Target, the growth inhibitor PemK from Rhodospirillales: MPGFEVWDLLKVPFPYTNRPVRQHRPALVVRVVQSAGAPDLLWVLMVTSSSHRRWADDIDIDDFRAAGLPAPSMVRTAKIATIEAADAQRIGTLPAEHREAVMQVVAVLSSSLRDGCPPGQ

Starting binder, a 63-residue miniprotein: EYKIYKKSFKDKNGNKILAFSLAKKNEKKPKNPFLPFPVDMFPSEKEAIKYGKNFVEKYKKYQ

The two are predicted to dock like this:
């Protein structure tokens, strides 16, 4: 099984879009979900080009080449998704200077994703 | 013997995120964290719901 860590940047196939499944997109690992005997699952945030319209809570990746990205990019913290670790390929890692800002968003999202917690409240 | 829990919330831009988890019917709350699926990456909310439910069903055997 691939051994991914939080802060890894991946190429991932995203499920059920207007694009073929084989189309890969960059994503940032924010949680590794492990269960004994089960395949690993990952919570990821989408990474998108900085040429796209900025959304609230997007986080710039200042040194995109050091991160393993080919172009200026940002973490789109509003797009959290589940993927299977086996479907992913590691391309780099998020520079440390951006991790605290991402963790603050992830903490809010984790609270919304806990058992029985009402969303948007 | 299993029940799928579904919830949803919106981000600051109004985009909907669905979240699914499995639990046994005799449990008050799911033990597993909810798995998120962003609705705007699917052709419709119906497709997002179908995908998310099928996703968690795949992992029932590990419960």
């Amino acid at each position: 099984m691939p051994g991914f860590e939080v802060w890894d940047l991946l190429k991932v196939p995203f499920p059920y879009t207007n694009r073929p499944v084989r189309q890969h997109r960059p994503a940032l690992v924010v949680r590794v979900v492990q269960s004994a005997g089960a395949p690993d699952l990952l919570w990821v945030l989408m990474v998108t080009s900085s040429s796209h319209r900025r959304w609230a809570d997007d986080i710039d990746i200042d040194d995109f080449r050091a991160a393993g990205l080919p172009a200026p990019s940002m973490v789109r913290t509003a797009k959290i998704a589940t993927i299977e670790a086996a479907d992913a390929q590691r391309i780099g890692t998020l520079p440390a200077e951006h991790r605290e800002a991402v963790m603050q968003v992830v903490a809010v999202l984790s609270s919304s994703l806990r058992d029985g917690c009402p969303p948007g409240q | 013997e299993y029940k799928i829990y579904k919830k949803s919330f919106k981000d600051k831009n109004g985009n909907k995120i669905l979240a699914f988890s499995l639990a046994k019917k005799n449990e008050k709350k799911p033990k597993n964290p909810f798995l998120p699926f962003p609705v705007d990456m699917f052709p419709s909310e119906k497709e997002a719901i179908k995908y998310g439910k099928n996703f968690v069903e795949k992992y029932k055997k590990y419960q």

The binder's third strand lies against target Ile80, Ala81 and Thr82. Its first strand meets target Leu109 and Leu113, while its helix reaches target Pro39, Leu41 and Glu84. All structures and binding effects described here are computed, not measured. Each mutant is compared with the parent sequence, the best binder so far.

Problem: What does p.Lys29Arg + p.Pro36Ile do to the starting binder?

Solution: It is predicted to impair binding severely. Ile36 keeps proline's contacts with target Trp43, Ile80, Thr82 and Leu113, and Arg29 only grazes the target's tail. However, the binder shifts, and its Leu35 and Phe37 lose target Leu41 and Thr82, respectively. Either substitution could be responsible.

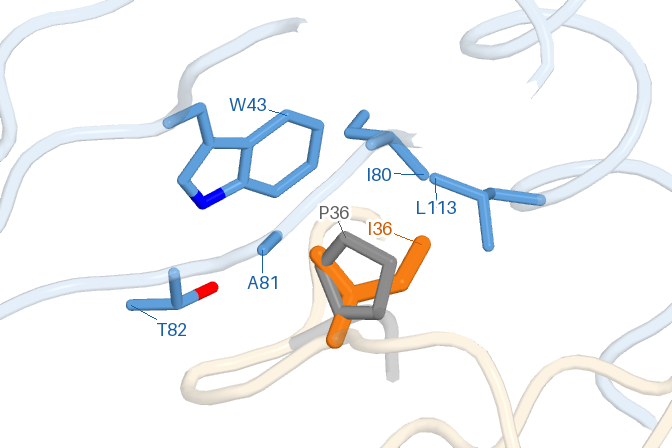
Position 36 in p.Pro36Ile, with the old side chain gray, the new one orange, and target residues including Trp43, Ile80 and Leu113 blue. The close-ups each come from a single predicted structure, whose polar contacts are dashed; the text counts only contacts that most of the models share.

Problem: How does p.Lys7Trp + p.Pro38Leu + p.Phe42Val fare?

Solution: The predicted effect is strongly deleterious, with no reliable bound arrangement. In the parent, Lys7 hydrogen-bonds to the backbone of target Ser112, Pro38 rests on target Ile80 and Ala81, and Phe42 meets target Tyr16. Added bulk at 7 or 38 may be hard to accommodate.

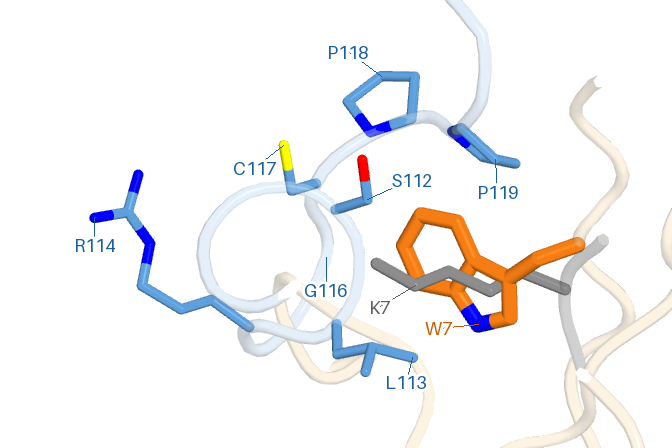
The p.Lys7Trp substitution overlaid on the parent's pose, near target Ser112 and Leu113.

Problem: What follows from p.Phe34Lys + p.Leu35Ala + p.Tyr59Asn?

Solution: Predicted binding is greatly impaired, and the binder's placement becomes uncertain. The original side chains cover target Leu113 (Phe34), Leu41 (Leu35 and Tyr59) and Pro39 (Tyr59). Smaller or more polar replacements probably leave this nonpolar surface poorly covered.

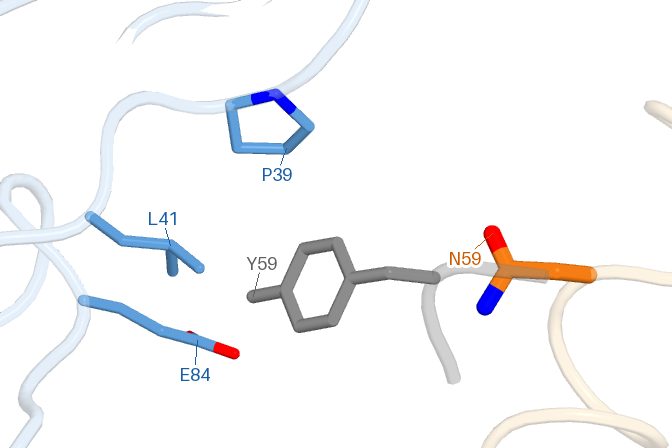
The p.Tyr59Asn substitution overlaid on the parent's pose, beside target Pro39, Leu41 and Glu84.

Problem: What happens with the larger rings of p.Asn13Phe + p.Tyr51Trp?

Solution: They are predicted to be deleterious. Position 13 trades target Trp55 for Ala56 and Asp57, while binder Lys12 stops packing against Asp57. Trp51 keeps target Tyr16 and adds Pro15. A phenyl ring may be a poor neighbor for the charged aspartate.

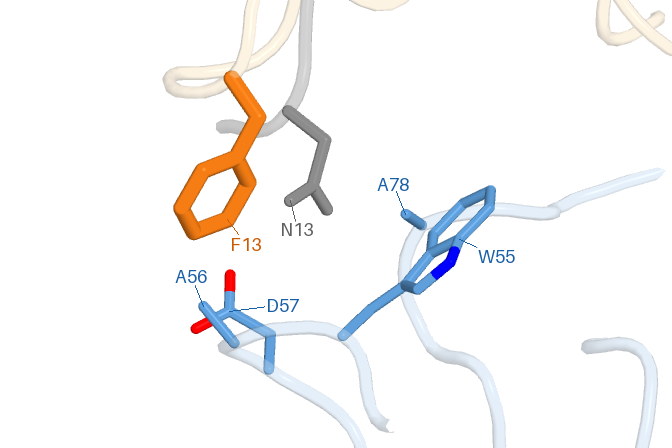
The p.Asn13Phe substitution with target Trp55, Ala56 and Asp57.

Problem: How does binding respond to p.Pro38Arg + p.Phe42Tyr?

Solution: This mutant is predicted to be highly deleterious. Tyr42 still touches target Tyr16, but position 38 leaves target Ile80 and Ala81 for Trp55, Ala78 and Lys79. Despite a hydrogen bond to the Ala78 backbone, a long, positive arginine beside a lysine may fit badly.

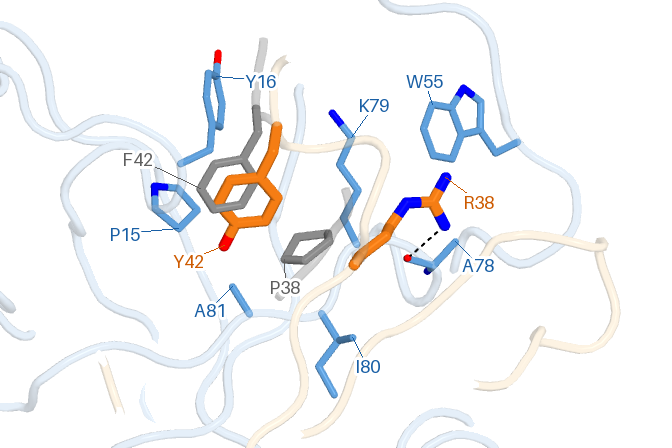
The p.Pro38Arg + p.Phe42Tyr pair with target Tyr16, Trp55 and Ala78 to Ala81.

Problem: What comes of two new tyrosines, p.Ile17Tyr + p.Phe34Tyr?

Solution: They are predicted to improve binding, and this mutant becomes the parent sequence. In the second strand, Tyr17 keeps target Ile80, adds Ala78 and Leu109, and hydrogen-bonds to the Ala78 backbone. Tyr34 stays against target Leu113 and Asp115 but loses the backbone bond to Leu113. Binder Asn13 gains a hydrogen bond to target Asp57. Tyrosine's longer reach at 17 may help, though neither substitution is tested alone.

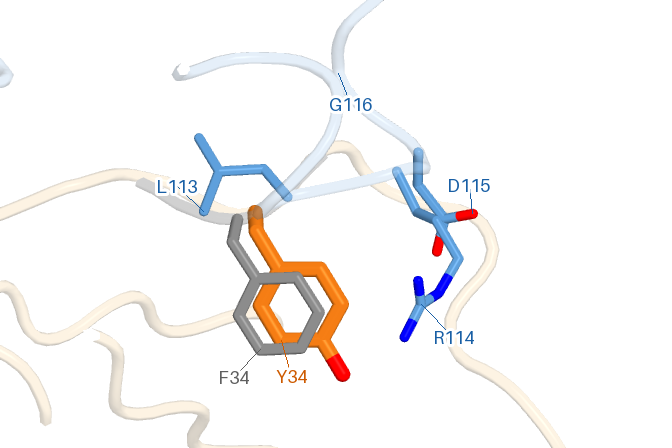
The p.Phe34Tyr substitution with target Leu113, Arg114 and Asp115.

Problem: What is the effect of p.Tyr17Met + p.Phe55Arg?

Solution: It is predicted to impair binding sharply, leaving no trustworthy complex. The parent's Tyr17 contacts are put at risk, as is the packing of Phe55 against target Leu41, Thr82 and Glu84. Arginine could pair with glutamate, but probably suits the leucine poorly.

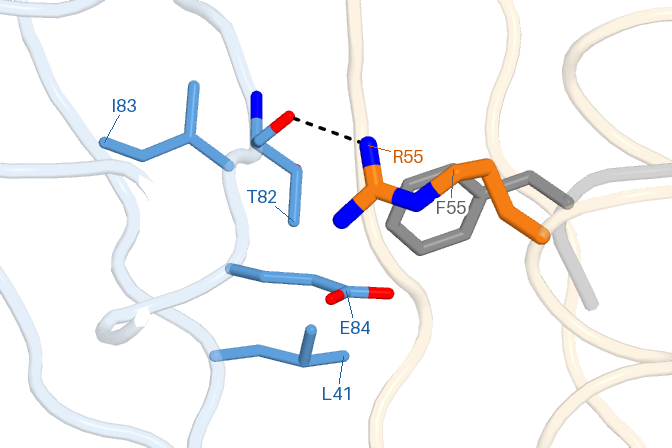
The p.Phe55Arg substitution with target Leu41, Thr82, Ile83 and Glu84.

Problem: Where does p.Leu35Phe + p.Phe37Tyr + p.Tyr59Asn lead?

Solution: The prediction is strongly deleterious, and the docking is unresolved. The parent's Leu35 and Phe37 both lie against target Thr82, where larger groups might crowd. Asn59 also recurs, which casts suspicion on losing the tyrosine that covers target Pro39 and Leu41 and hydrogen-bonds to Glu84.

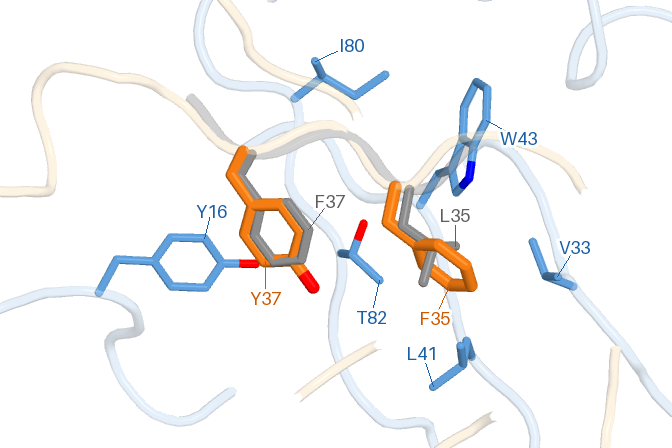
The p.Leu35Phe + p.Phe37Tyr pair overlaid on the parent's pose, near target Tyr16, Leu41 and Thr82.

Problem: What if two prolines are replaced, in p.Pro36Met + p.Pro43Leu?

Solution: This is predicted to be very deleterious, with no dependable binding mode. In the parent, Pro36 nestles among target Trp43, Ile80 and Leu113, whereas Pro43 only brushes target Tyr16 and Asn18. Methionine may be too long, or the loop at 43 may need proline's rigidity.

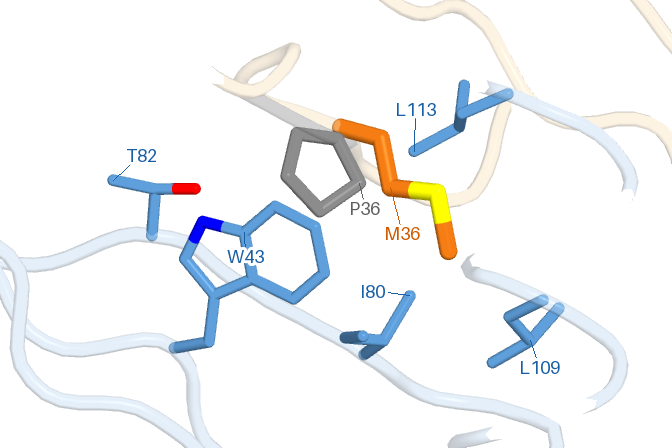
The p.Pro36Met substitution with target Trp43, Ile80 and Leu113.

Problem: How does p.Pro36Gln + p.Phe42Ile compare?

Solution: Predicted binding is severely impaired, and no convincing complex emerges. Glutamine brings a polar amide to the hydrophobic patch at target Trp43 and Ile80, plausibly a costly mismatch. Removing the Phe42 ring from target Tyr16 may also contribute.

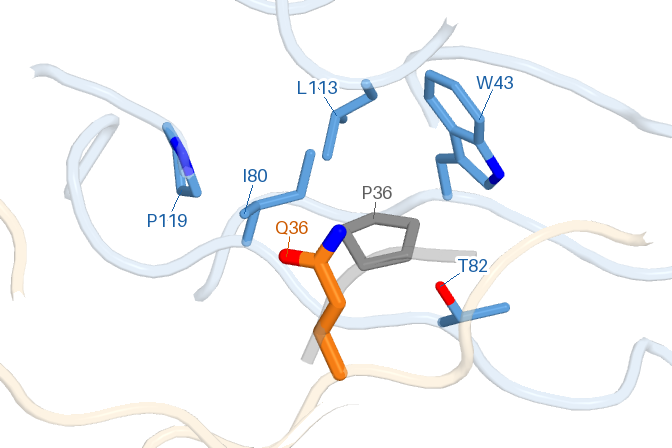
The p.Pro36Gln substitution with target Trp43, Ile80 and Thr82.

Problem: What results from p.Lys12Val + p.Tyr59Phe + p.Tyr62Asp?

Solution: The trio is predicted to be strongly deleterious, and its position on the target is uncertain. It removes the charge pairing Lys12 with target Asp57, the Tyr59 hydroxyl available to target Glu84, and the Tyr62 ring covering target Gly37 to Pro39. Any of these losses could matter.

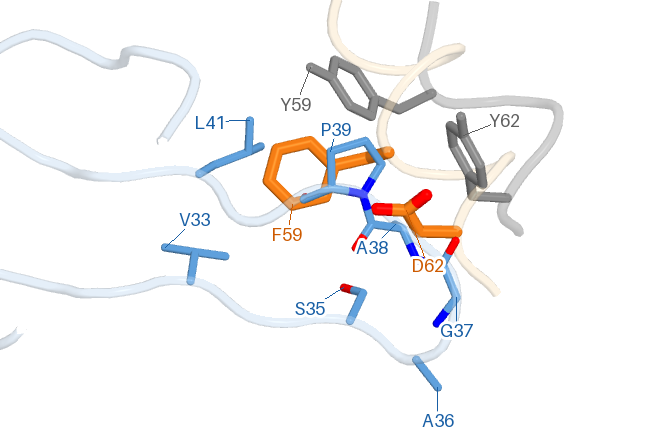
The p.Tyr59Phe + p.Tyr62Asp pair overlaid on the parent's pose, near target Gly37 to Pro39 and Leu41.

Problem: What does p.Lys6Tyr + p.Pro36Ile + p.Pro38Ser do?

Solution: It is predicted to be beneficial and becomes the parent sequence. Ser38 gives up proline's packing for hydrogen bonds to the backbone of target Ala78 and Ile80, including a main-chain pairing with Ile80. Unlike proline, serine has a backbone NH, which probably helps the strands join. Ile36 keeps target Trp43, Ile80 and Thr82 but loses Leu113, and Tyr17 releases target Ala78. Position 6 makes no lasting contact. Ile36 also appears in the first mutant, so its value seems to depend on the accompanying sequence.

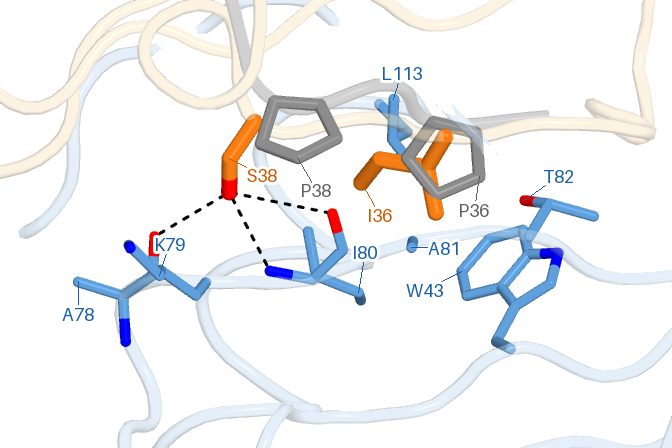
The p.Pro36Ile + p.Pro38Ser pair with target Trp43 and Ala78 to Thr82.

Problem: How does the binder take p.Asn26Asp + p.Leu35Ile?

Solution: The pair is predicted to be neutral, so the parent stays. Position 26 has no persistent contact before or after, and Ile35 meets target Thr82 as leucine does, consistent with their similar size and chemistry.

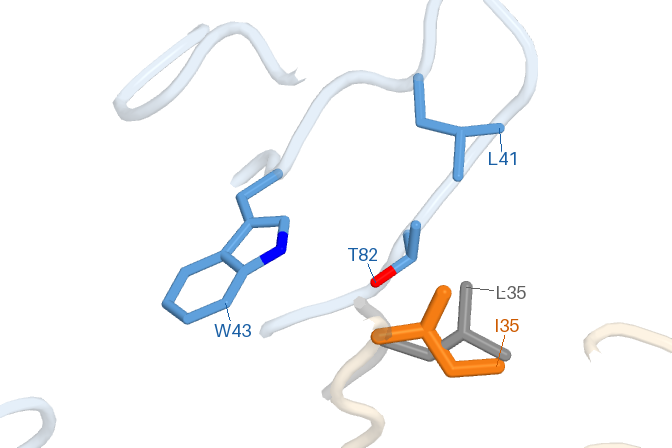
The p.Leu35Ile substitution with target Leu41, Trp43 and Thr82.

Problem: What happens with the smaller residues of p.Tyr17Ile + p.Ser38Gly?

Solution: The predicted effect is neutral, and neither is kept. Ile17 still touches target Ile80 and Leu109. Gly38 loses serine's other hydrogen bonds but retains the main-chain pairing with Ile80, suggesting that the backbone matters more here than the hydroxyl.

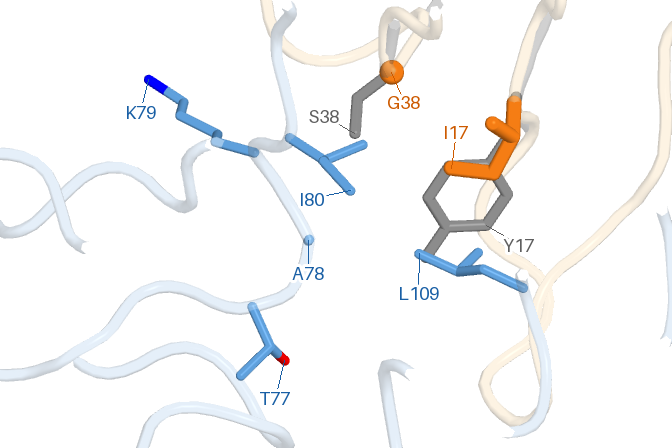
The p.Tyr17Ile + p.Ser38Gly pair with target Ala78, Ile80 and Leu109.

Problem: What about p.Leu35Ile + p.Glu45Ile + p.Asn54Lys?

Solution: Predicted binding is essentially unchanged, as is the parent. Ile35 again meets target Thr82, while helix positions 45 and 54 make no regular contact with either set of side chains.

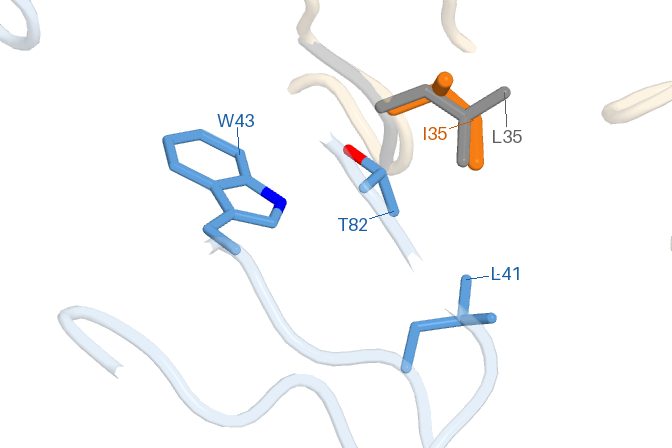
The p.Leu35Ile substitution beside target Leu41, Trp43 and Thr82.

Problem: How do the loop substitutions p.Lys12Tyr + p.Pro33Leu perform?

Solution: They are predicted to be neutral and are not retained. Leu33 preserves proline's contacts with target Trp43 and Leu113. Tyr12 forfeits the salt bridge to target Asp57, which therefore seems dispensable here.

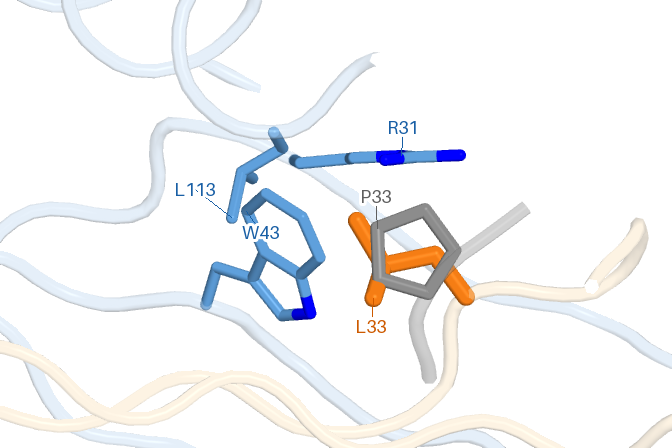
The p.Pro33Leu substitution with target Arg31, Trp43 and Leu113.

Problem: What does p.Phe55Met + p.Tyr62Phe do in the helix?

Solution: The prediction is neutral, leaving the parent in place. Met55 trades target Leu41 and Glu84 for Thr82, and Phe62 still covers target Gly37 to Pro39. Apparently 55 need not be aromatic, and 62 needs no hydroxyl.

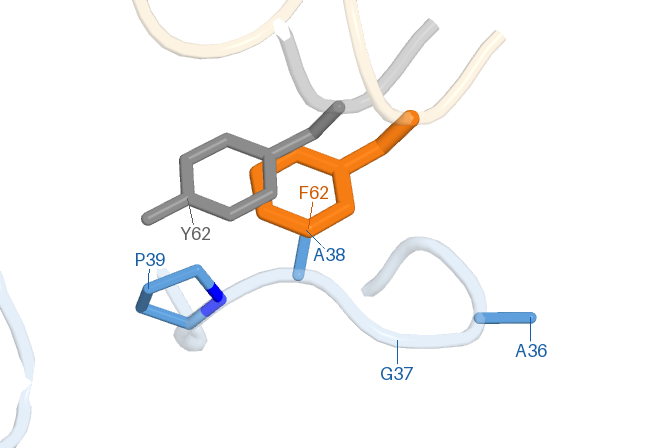
The p.Tyr62Phe substitution with target Gly37, Ala38 and Pro39.

Problem: What is the outcome of p.Asn32Thr + p.Leu35Ile?

Solution: It is predicted to improve binding, and both substitutions are kept. Position 32 makes no lasting contact, and 35 stays on target Thr82. Nearby, binder Pro33 moves from target Leu113 to Val33, Tyr34 regains Leu113, and Pro43 settles against target Tyr16. Since Ile35 is neutral in other combinations, Thr32 may help reshape the loop, but the direct contacts do not explain the gain.

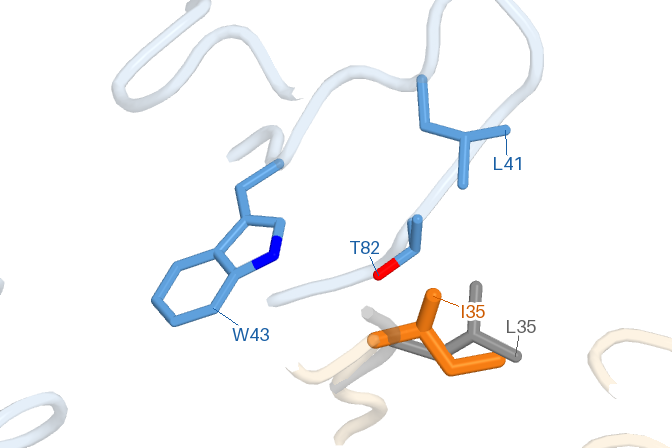
The p.Leu35Ile substitution near target Leu41, Trp43 and Thr82.

This mutant is the best overall and is predicted to bind far better than the starting binder, with a confidently modelled interface. It carries p.Lys6Tyr + p.Ile17Tyr + p.Asn32Thr + p.Phe34Tyr + p.Leu35Ile + p.Pro36Ile + p.Pro38Ser.

Final binder: EYKIYYKSFKDKNGNKYLAFSLAKKNEKKPKTPYIIFSVDMFPSEKEAIKYGKNFVEKYKKYQ

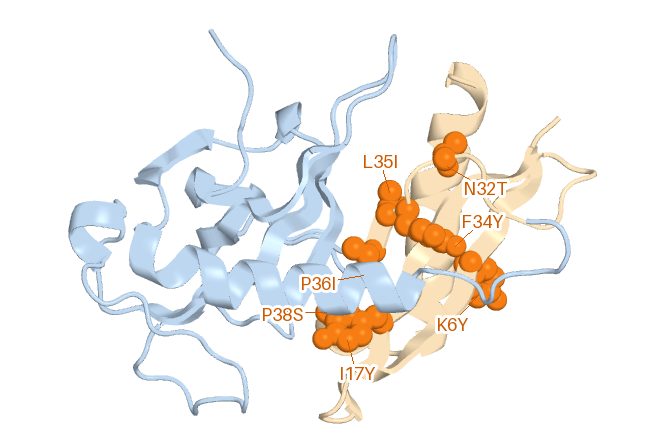
The whole final complex, with the target pale blue, the binder pale orange, and side chains that differ from the start as orange spheres.

For PemK, the predictions favor a binder strand paired with target Ile80 and Thr82 through backbone hydrogen bonds. Binder position 38 suits a small residue with a backbone NH, such as serine or glycine. Position 36 suits a compact hydrophobic residue against target Trp43 and Ile80, with isoleucine succeeding alongside a small residue at 38. Leucine or isoleucine serves at 35.

Around that strand, the predictions favor tyrosine or isoleucine at 17 against target Ile80 and Leu109, and aromatic residues at 34 by target Leu113 and at 42 by target Tyr16. The helix does best with a hydrophobic residue at 55, tyrosine at 59 for target Leu41 and Glu84, and a ring at 62 over target Pro39.

The choices to avoid are leucine or arginine at 38, methionine or glutamine at 36, asparagine at 59, and charged residues at 34, 55 or 62. Each appears only in combination with other substitutions, so its individual cost to predicted binding remains an inference.